The site on this alphaproteobacterial Coenzyme Q-binding protein COQ10 START domain-containing protein poses a problem of mixed chemistry. Exposed nonpolar side chains lie among lysines, arginines, asparagines and a glutamate, so a partner must cover greasy surface without stranding the polar groups beside it.

Target sequence: MSAEHVERMRLRYRPDDLFELVSDVRRYPDFIKPITAMRITQDDVRDGVGELVAEARIRFKFVREGFTTRVTLDKSARTIDVTYLSGPFHDLANHWRFHELEDGSTLVDFWIRYGFKNPVLQMLLDGNRSRAIRYLISAFEDEAANRYQQVGAQEFDLGPALAALPEPSGASA

The starting design is a helical minibinder of 74 residues: DKLVERMKKELKKQNRRELERVAIMILFLLEEETGEEAKAAKKGVKIGLSGEDEDSRKALVKAYEYIRKNLEER

Here is the predicted structure of the unmutated complex.
Amino acid sequence: MSAEHVERMRLRYRPDDLFELVSDVRRYPDFIKPITAMRITQDDVRDGVGELVAEARIRFKFVREGFTTRVTLDKSARTIDVTYLSGPFHDLANHWRFHELEDGSTLVDFWIRYGFKNPVLQMLLDGNRSRAIRYLISAFEDEAANRYQQVGAQEFDLGPALAALPEPSGASA
Amino acid sequence: DKLVERMKKELKKQNRRELERVAIMILFLLEEETGEEAKAAKKGVKIGLSGEDEDSRKALVKAYEYIRKNLEER
């Protein structure tokens, strides 16, 4: 069984900057603490378009884990699509979309579907999903502050932008 | 509580590698919670910990200790 989650949130950084940040998987070990190494075993990305295969190594205390994904990038569309190759899942897919808002800031549109082989891992993540996603987004936002200039108004009404996005569908069969 | 008992029931069926994966997840979730509290304090904002937040932490600790005992026995 798999779970699906959509997170949409505004960050005060340019869409191109956030695309660059999230697509820069080689640098993840520098600012995402559980990740200790990232090995790129295939890189067919040219000028922000194409796909790569990334093997992430995660270390926490005495335990080590690894998983491998295929990452497909399209700089002009500002899309990042992630599919699963190996690790602790039987089903994993994720995508990022970076929608430009009227003040130059970004509505980050994050989607993930995950099904762990281990039902306890599924129970744990399902019960702590918001904390795990908040950690991930906080790590990217903290790194964005190191790399880029903040843009956009301090307050922004997301209502129109959220209404323009499709509702998350249940799932394709 | 009921969630912990459900987890224990499933954990009894799992091999060493799977128990280690669960341990990673629990330790990460516990560490992240501590980090969020410290971050809020640094900004001068106090995150209100409800009884439900403390119960969630206790459930994670109980599950972790159960896993450690099973790893030691295996």

All structures and binding outcomes here come from computation, and none has been measured. Each variant carries substitutions in the binder and is compared with the parent sequence, the best design up to that point.

## Variant 1: position 22

Problem: Binder Val22, in helix 2, rests against target Val120 and Leu121. Would valine 22 to methionine be a step backward?

Solution: Yes, predicted binding worsens, and valine stays. No reliable complex emerges, so the new contacts are unknown. Methionine may be too long for a space that suits a compact, branched side chain.

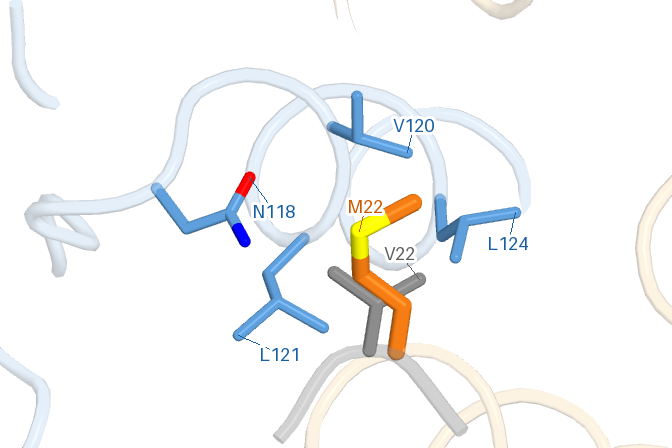
Valine 22 to methionine, with the old side chain gray, the new one orange, and target Asn118, Val120, Leu121 and Leu124 blue. Dashes in these pictures mark polar contacts in a single prediction; only those that persist from model to model count as bonds in the text.

## Variant 2: positions 10, 27 and 39

Problem: Binder Glu10 touches target Pro119, Leu27 meets target Phe60 and Lys61, and Lys39 forms a salt bridge with target Asp142. How do glutamate 10 to tryptophan, leucine 27 to phenylalanine and lysine 39 to tyrosine change affinity?

Solution: They probably lower it, by this prediction, and are dropped. The binder's placement is uncertain. Three new aromatic side chains could crowd the interface, but none can be blamed individually.

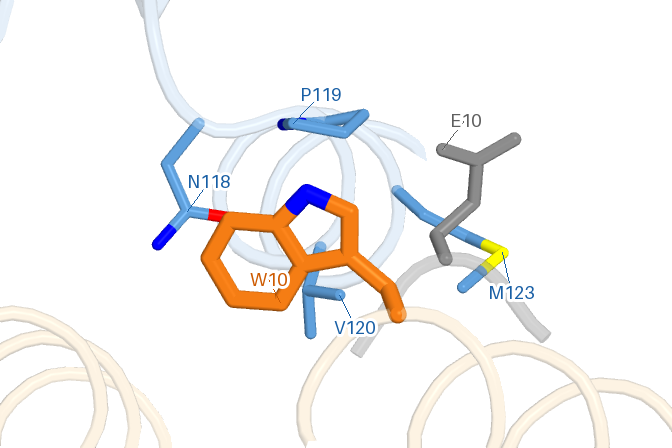
Glutamate 10 to tryptophan, near target Asn118, Pro119, Val120 and Met123.

## Variant 3: positions 33 and 39

Problem: In helix 2, binder Glu33 grazes target Arg131, and Lys39 pairs with target Asp142. Does binding go down after glutamate 33 to glutamine and lysine 39 to arginine?

Solution: No, it is predicted to rise, and both enter the parent sequence. Gln33 settles against target Arg131, which also gains a salt bridge from binder Glu36. Arg39 only brushes target Ser138 and Asp142. A better fit around that target arginine may explain the gain, though neither substitution is tested alone.

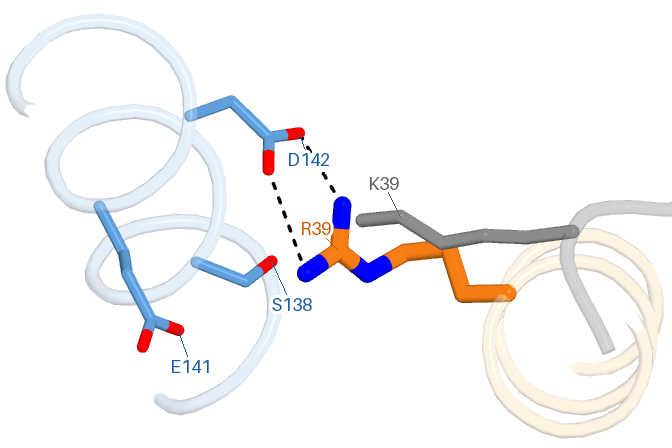
Lysine 39 to arginine, with target Ser138, Glu141 and Asp142.

## Variant 4: positions 7 and 17

Problem: Binder Met7, in helix 1, lies on target Val120 and Leu124, while binder Arg17 has no consistent partner. Are methionine 7 to phenylalanine and arginine 17 to serine likely to harm binding?

Solution: Yes, harm is predicted, and the parent sequence stands. There is no dependable structure to inspect. A rigid ring may fit less well than flexible methionine, or serine may destabilize helix 2.

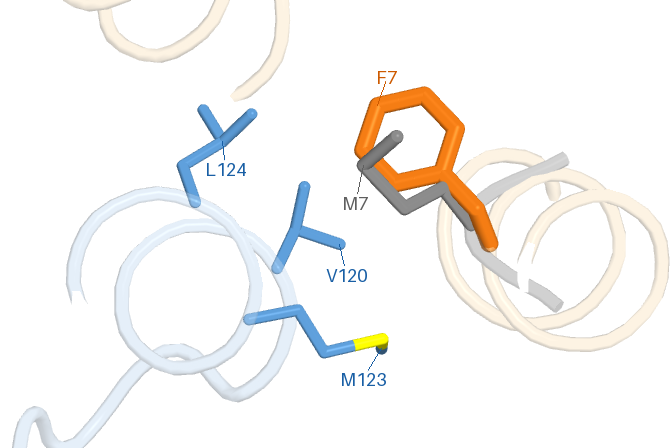
Methionine 7 to phenylalanine, beside target Val120, Met123 and Leu124.

## Variant 5: positions 17, 31 and 60

Problem: Binder Arg17 lacks a lasting contact, Glu31 pairs with target Lys33, and Leu60 in helix 3 skims target Leu124. What do arginine 17 to phenylalanine, glutamate 31 to aspartate and leucine 60 to valine do to the strength of the complex?

Solution: They are predicted to weaken it and are discarded. The binding geometry is unresolved. Shorter side chains at 31 and 60 might lose packing, but the new ring could equally be responsible.

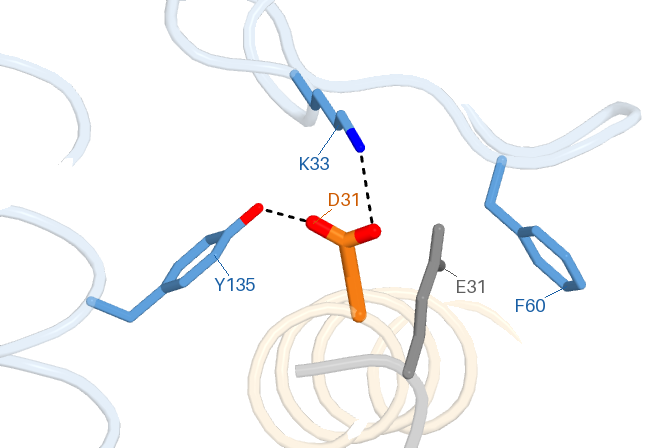
Glutamate 31 to aspartate, with target Lys33, Phe60 and Tyr135.

## Variant 6: positions 14 and 18

Problem: Binder Gln14, in a loop, and Glu18, in helix 2, both hydrogen-bond to target Asn118. Would glutamine 14 to isoleucine with glutamate 18 to arginine set the binder back?

Solution: Yes, computed binding worsens greatly, and neither is kept. No convincing arrangement is found. Isoleucine's side chain cannot hydrogen-bond and arginine reverses a charge, so together they may disrupt the polar contacts around target Asn118.

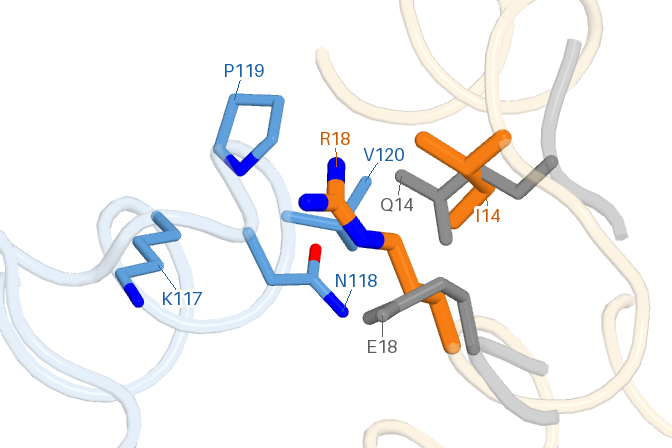
Glutamine 14 to isoleucine and glutamate 18 to arginine, near target Lys117, Asn118, Pro119 and Val120.

## Variant 7: positions 17, 18 and 39

Problem: Binder Arg17 has no stable partner, Glu18 bonds to target Asn118, and Arg39 lightly touches target Ser138 and Asp142. How do arginine 17 to isoleucine, glutamate 18 to valine and arginine 39 to asparagine affect affinity?

Solution: Predicted affinity falls sharply, leaving the parent sequence unchanged. Contacts cannot be assigned. Adjacent beta-branched residues, which are less comfortable in helices, may unsettle the start of helix 2.

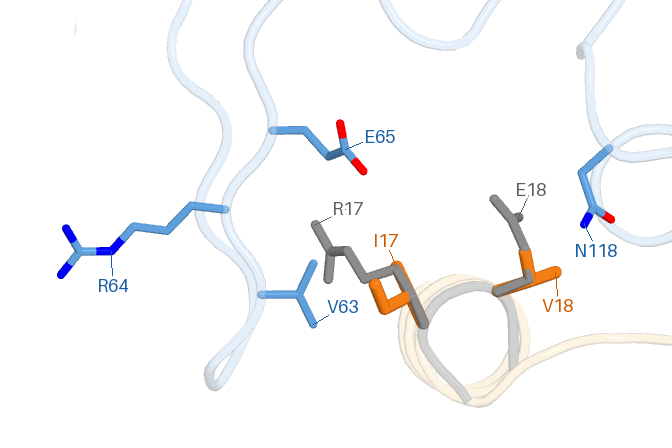
Glutamate 18 to valine and arginine 17 to isoleucine, with target Val63, Arg64, Glu65 and Asn118.

## Variant 8: position 31

Problem: Binder Glu31, in helix 2, forms a salt bridge with target Lys33. Does binding drop after glutamate 31 to leucine?

Solution: No, modelled binding stays about level, and the parent sequence keeps glutamate. Leu31 contacts target Lys33, Pro34, Phe60 and Tyr135. Binder Ile24 and Phe28 pick up target Glu65 and Ala132 respectively, while binder Gln33 loses target Arg131. The added packing seems to offset the lost interactions.

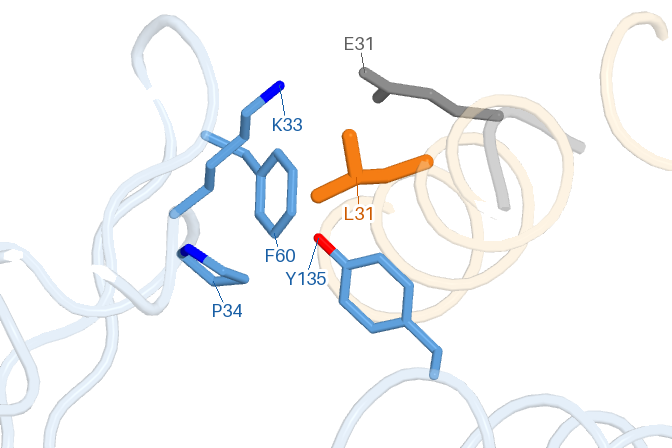
Glutamate 31 to leucine, among target Lys33, Pro34, Phe60 and Tyr135.

## Variant 9: position 21

Problem: Binder Arg21, in helix 2, makes a salt bridge with target Glu65. Is arginine 21 to isoleucine likely to be harmful?

Solution: No, it is predicted to be beneficial and joins the parent sequence. Ile21 sits against target Leu121, while binder Glu18 loses its hydrogen bond to target Asn118. Covering nonpolar surface here is probably worth more than a charge pair that must compete with water.

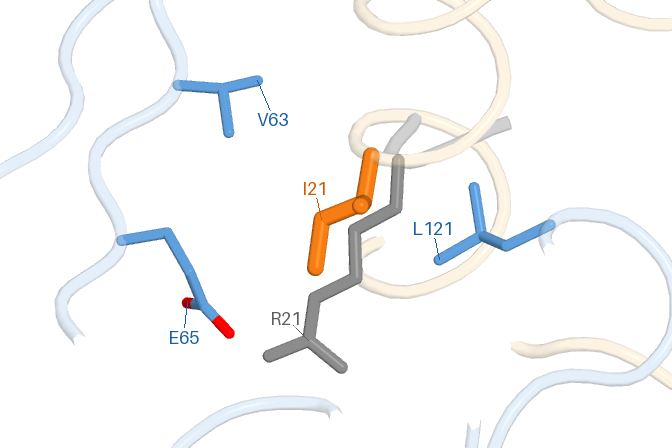
Arginine 21 to isoleucine, with target Val63, Glu65 and Leu121.

## Variant 10: positions 31 and 33

Problem: Binder Glu31 now leans on target Phe60, and binder Gln33 on target Arg131. What do glutamate 31 to tyrosine and glutamine 33 to lysine do to the complex?

Solution: They weaken it severely in the prediction and are dropped. Without a trustworthy structure, the cause is open: tyrosine may be too bulky, or target Arg131 may repel the lysine.

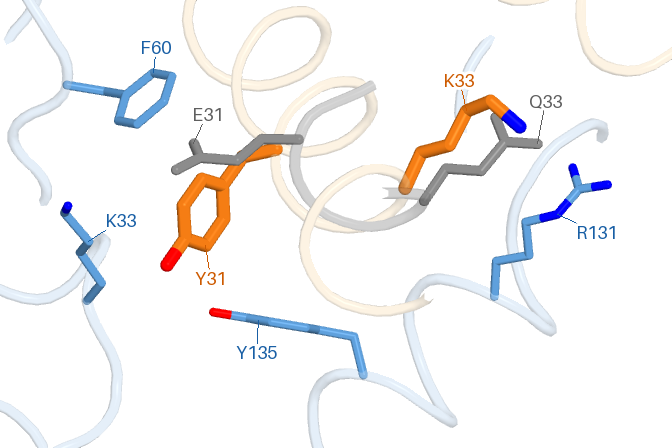
Glutamate 31 to tyrosine and glutamine 33 to lysine, near target Lys33, Phe60, Arg131 and Tyr135.

## Variant 11: positions 20 and 31

Problem: Binder Glu20 just reaches target Val63, and Glu31 rests on target Phe60. Would glutamate 20 to glutamine with glutamate 31 to phenylalanine be a step backward?

Solution: Yes, predicted binding is far worse, and the parent sequence remains. The binder finds no clear placement. Both variants with a ring at 31 fare badly while leucine is tolerated, suggesting a limit on size or shape, although each includes another substitution.

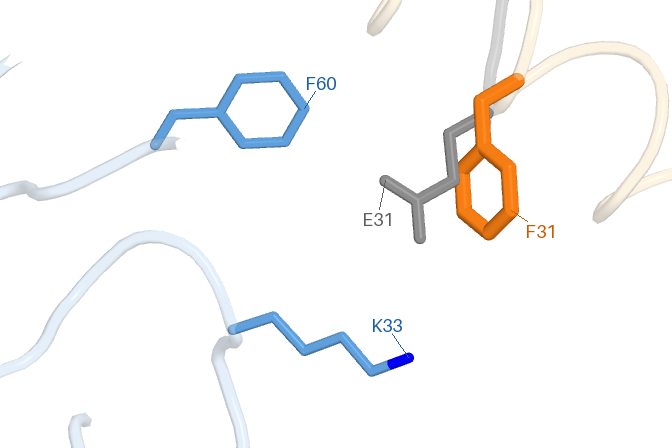
Glutamate 31 to phenylalanine, beside target Lys33 and Phe60.

## Variant 12: position 56

Problem: Binder Ser56, in helix 3, hydrogen-bonds to target Asn128. How does serine 56 to asparagine change affinity?

Solution: It is expected to raise it and is carried forward. Asn56 keeps the hydrogen bond, while binder Leu27 loses contact with target Lys61. These contacts do not explain the gain, though the longer amide may reach its partner with better geometry.

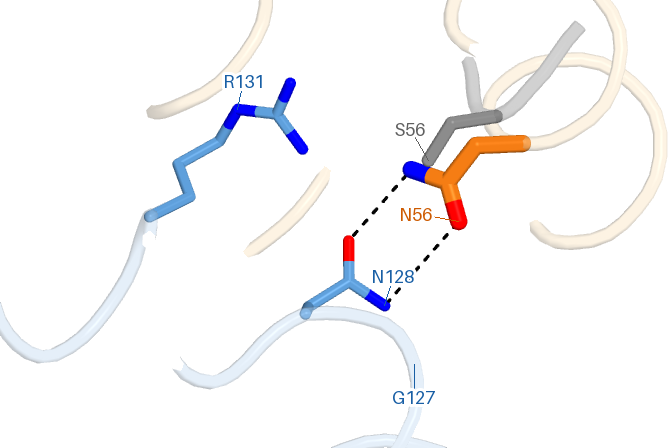
Serine 56 to asparagine, with target Gly127, Asn128 and Arg131.

## Variant 13: position 32

Problem: Binder Glu32, in helix 2, lies against target Arg131 and Tyr135. Does binding go down after glutamate 32 to arginine?

Solution: Yes, computed binding declines, and the variant is set aside. Arg32 still touches target Tyr135 but leaves target Arg131 and approaches target Lys33. Binder Leu27 regains target Lys61. Repulsion between positive charges is a plausible cost in this parent sequence.

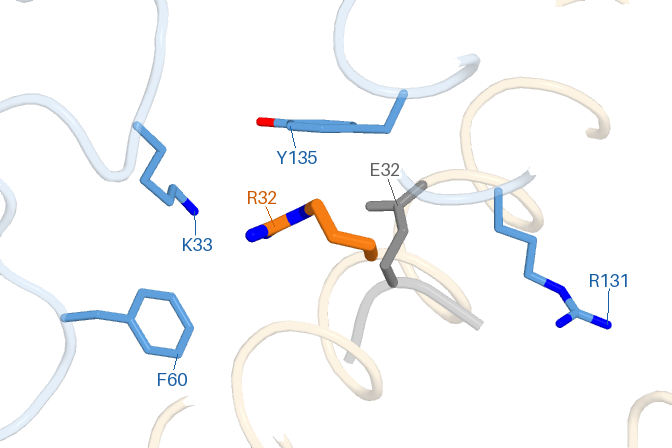
Glutamate 32 to arginine, near target Lys33, Phe60, Arg131 and Tyr135.

## Variant 14: positions 24, 32 and 70

Problem: Binder Ile24 contacts target Phe60, Lys61 and Val63, Glu32 meets target Arg131 and Tyr135, and Asn70 in helix 3 has no regular target contact. Are isoleucine 24 to alanine, glutamate 32 to arginine and asparagine 70 to isoleucine likely to hurt binding?

Solution: No, a benefit is predicted, and all three are kept. Ala24 touches only target Val63. Arg32 remains near target Lys33 but contacts both target Arg131 and Tyr135, and Ile70 has no steady target partner. Binder Ile21 gains target Val63, and target Lys61 gains packing from binder Leu27 and a salt bridge from binder Glu31. Binder Arg17 loses a hydrogen bond to the backbone of target Arg64.

Since Arg32 alone is unfavorable, one or both companions apparently compensate. Alanine may let helix 2 settle differently, or isoleucine may stabilize the binder itself.

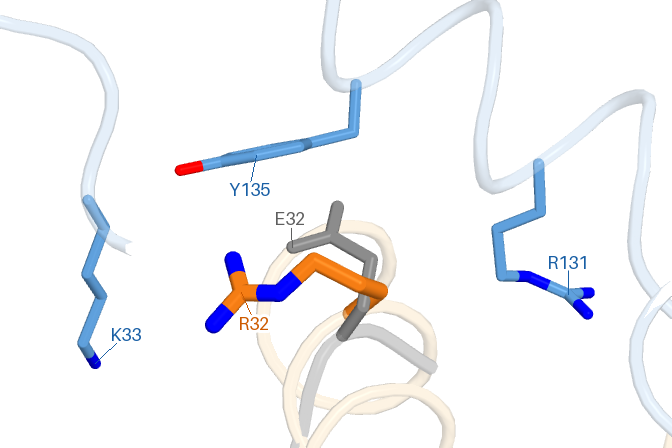
Glutamate 32 to arginine, with target Lys33, Arg131 and Tyr135.

## Variant 15: position 27

Problem: Binder Leu27, in helix 2, touches target Lys61. What does leucine 27 to methionine do to the strength of the complex?

Solution: Nothing notable is predicted, so leucine stays. Met27 keeps the same partner. Binder Arg17 bonds to the backbone of target Arg64 and binder Glu36 pairs with target Arg134, but binder Met25 loses target Leu125 and binder Glu31 its bridge to target Lys33. These shifts may roughly cancel.

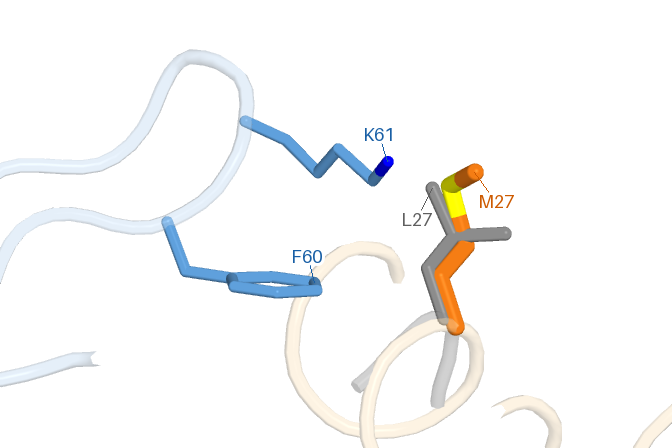
Leucine 27 to methionine, beside target Phe60 and Lys61.

## Variant 16: positions 14 and 59

Problem: Binder Gln14 hydrogen-bonds to target Asn118, while binder Ala59, in helix 3, makes no persistent target contact. Would glutamine 14 to leucine with alanine 59 to glutamate be a step backward?

Solution: Yes, modelled binding worsens, and neither is kept. Leu14 trades the hydrogen bond for packing against target Asn118 and Val120, and Glu59 finds no steady partner. Binder Arg39 pairs with target Asp142. Target Arg131 gains binder Asn56 but loses binder Arg32, Gln33 and Glu36. Either that rearrangement or the missing hydrogen bond could explain the decline.

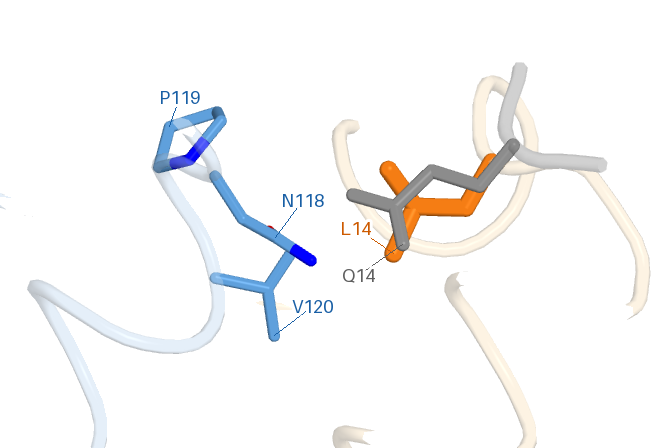
Glutamine 14 to leucine, with target Asn118, Pro119 and Val120.

## The resulting design

The best design is variant 14, predicted to bind far better than the start, with a confidently modelled interface. It differs by binder Ile21, Ala24, Arg32, Gln33, Arg39, Asn56 and Ile70.

Final sequence: DKLVERMKKELKKQNRRELEIVAAMILFLLERQTGEEARAAKKGVKIGLSGEDEDNRKALVKAYEYIRKILEER

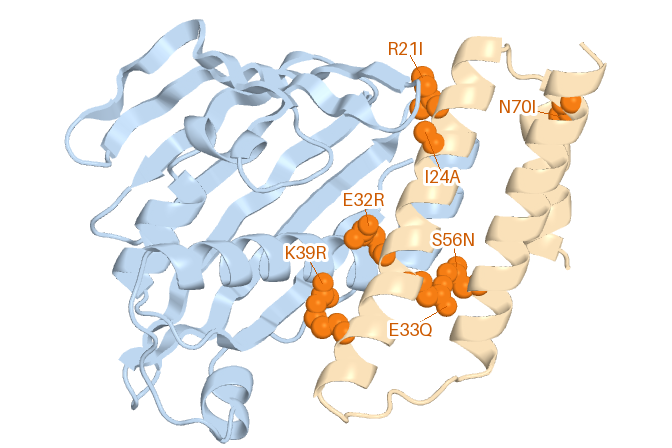
The whole final complex, with the target pale blue, the binder pale orange and side chains that differ from the start as orange spheres.

The predictions favor a nonpolar center. Binder Met7, Leu11, Ile21, Val22, Met25, Ile26 and Leu29 cover the target helix around Val120, Leu121 and Leu124, while binder Phe28 meets target Pro34, Phe60 and Tyr135. Isoleucine is preferred to arginine at binder position 21, leucine or methionine serves at 27, and alanine at 24 is supported only in combination.

Around that center, they favor polar partners: binder Gln14 for target Asn118, binder Asn56 for target Asn128, and binder Gln33, Glu36 and Asp53 for target Arg131. Binder position 31 accepts glutamate or leucine.

They disfavor methionine at binder position 22 and arginine introduced alone at 32. Less certainly, because the substitutions come in groups, they also argue against aromatic rings at 7 and 31, lysine at 33, nonpolar residues at 14, and arginine or valine at 18.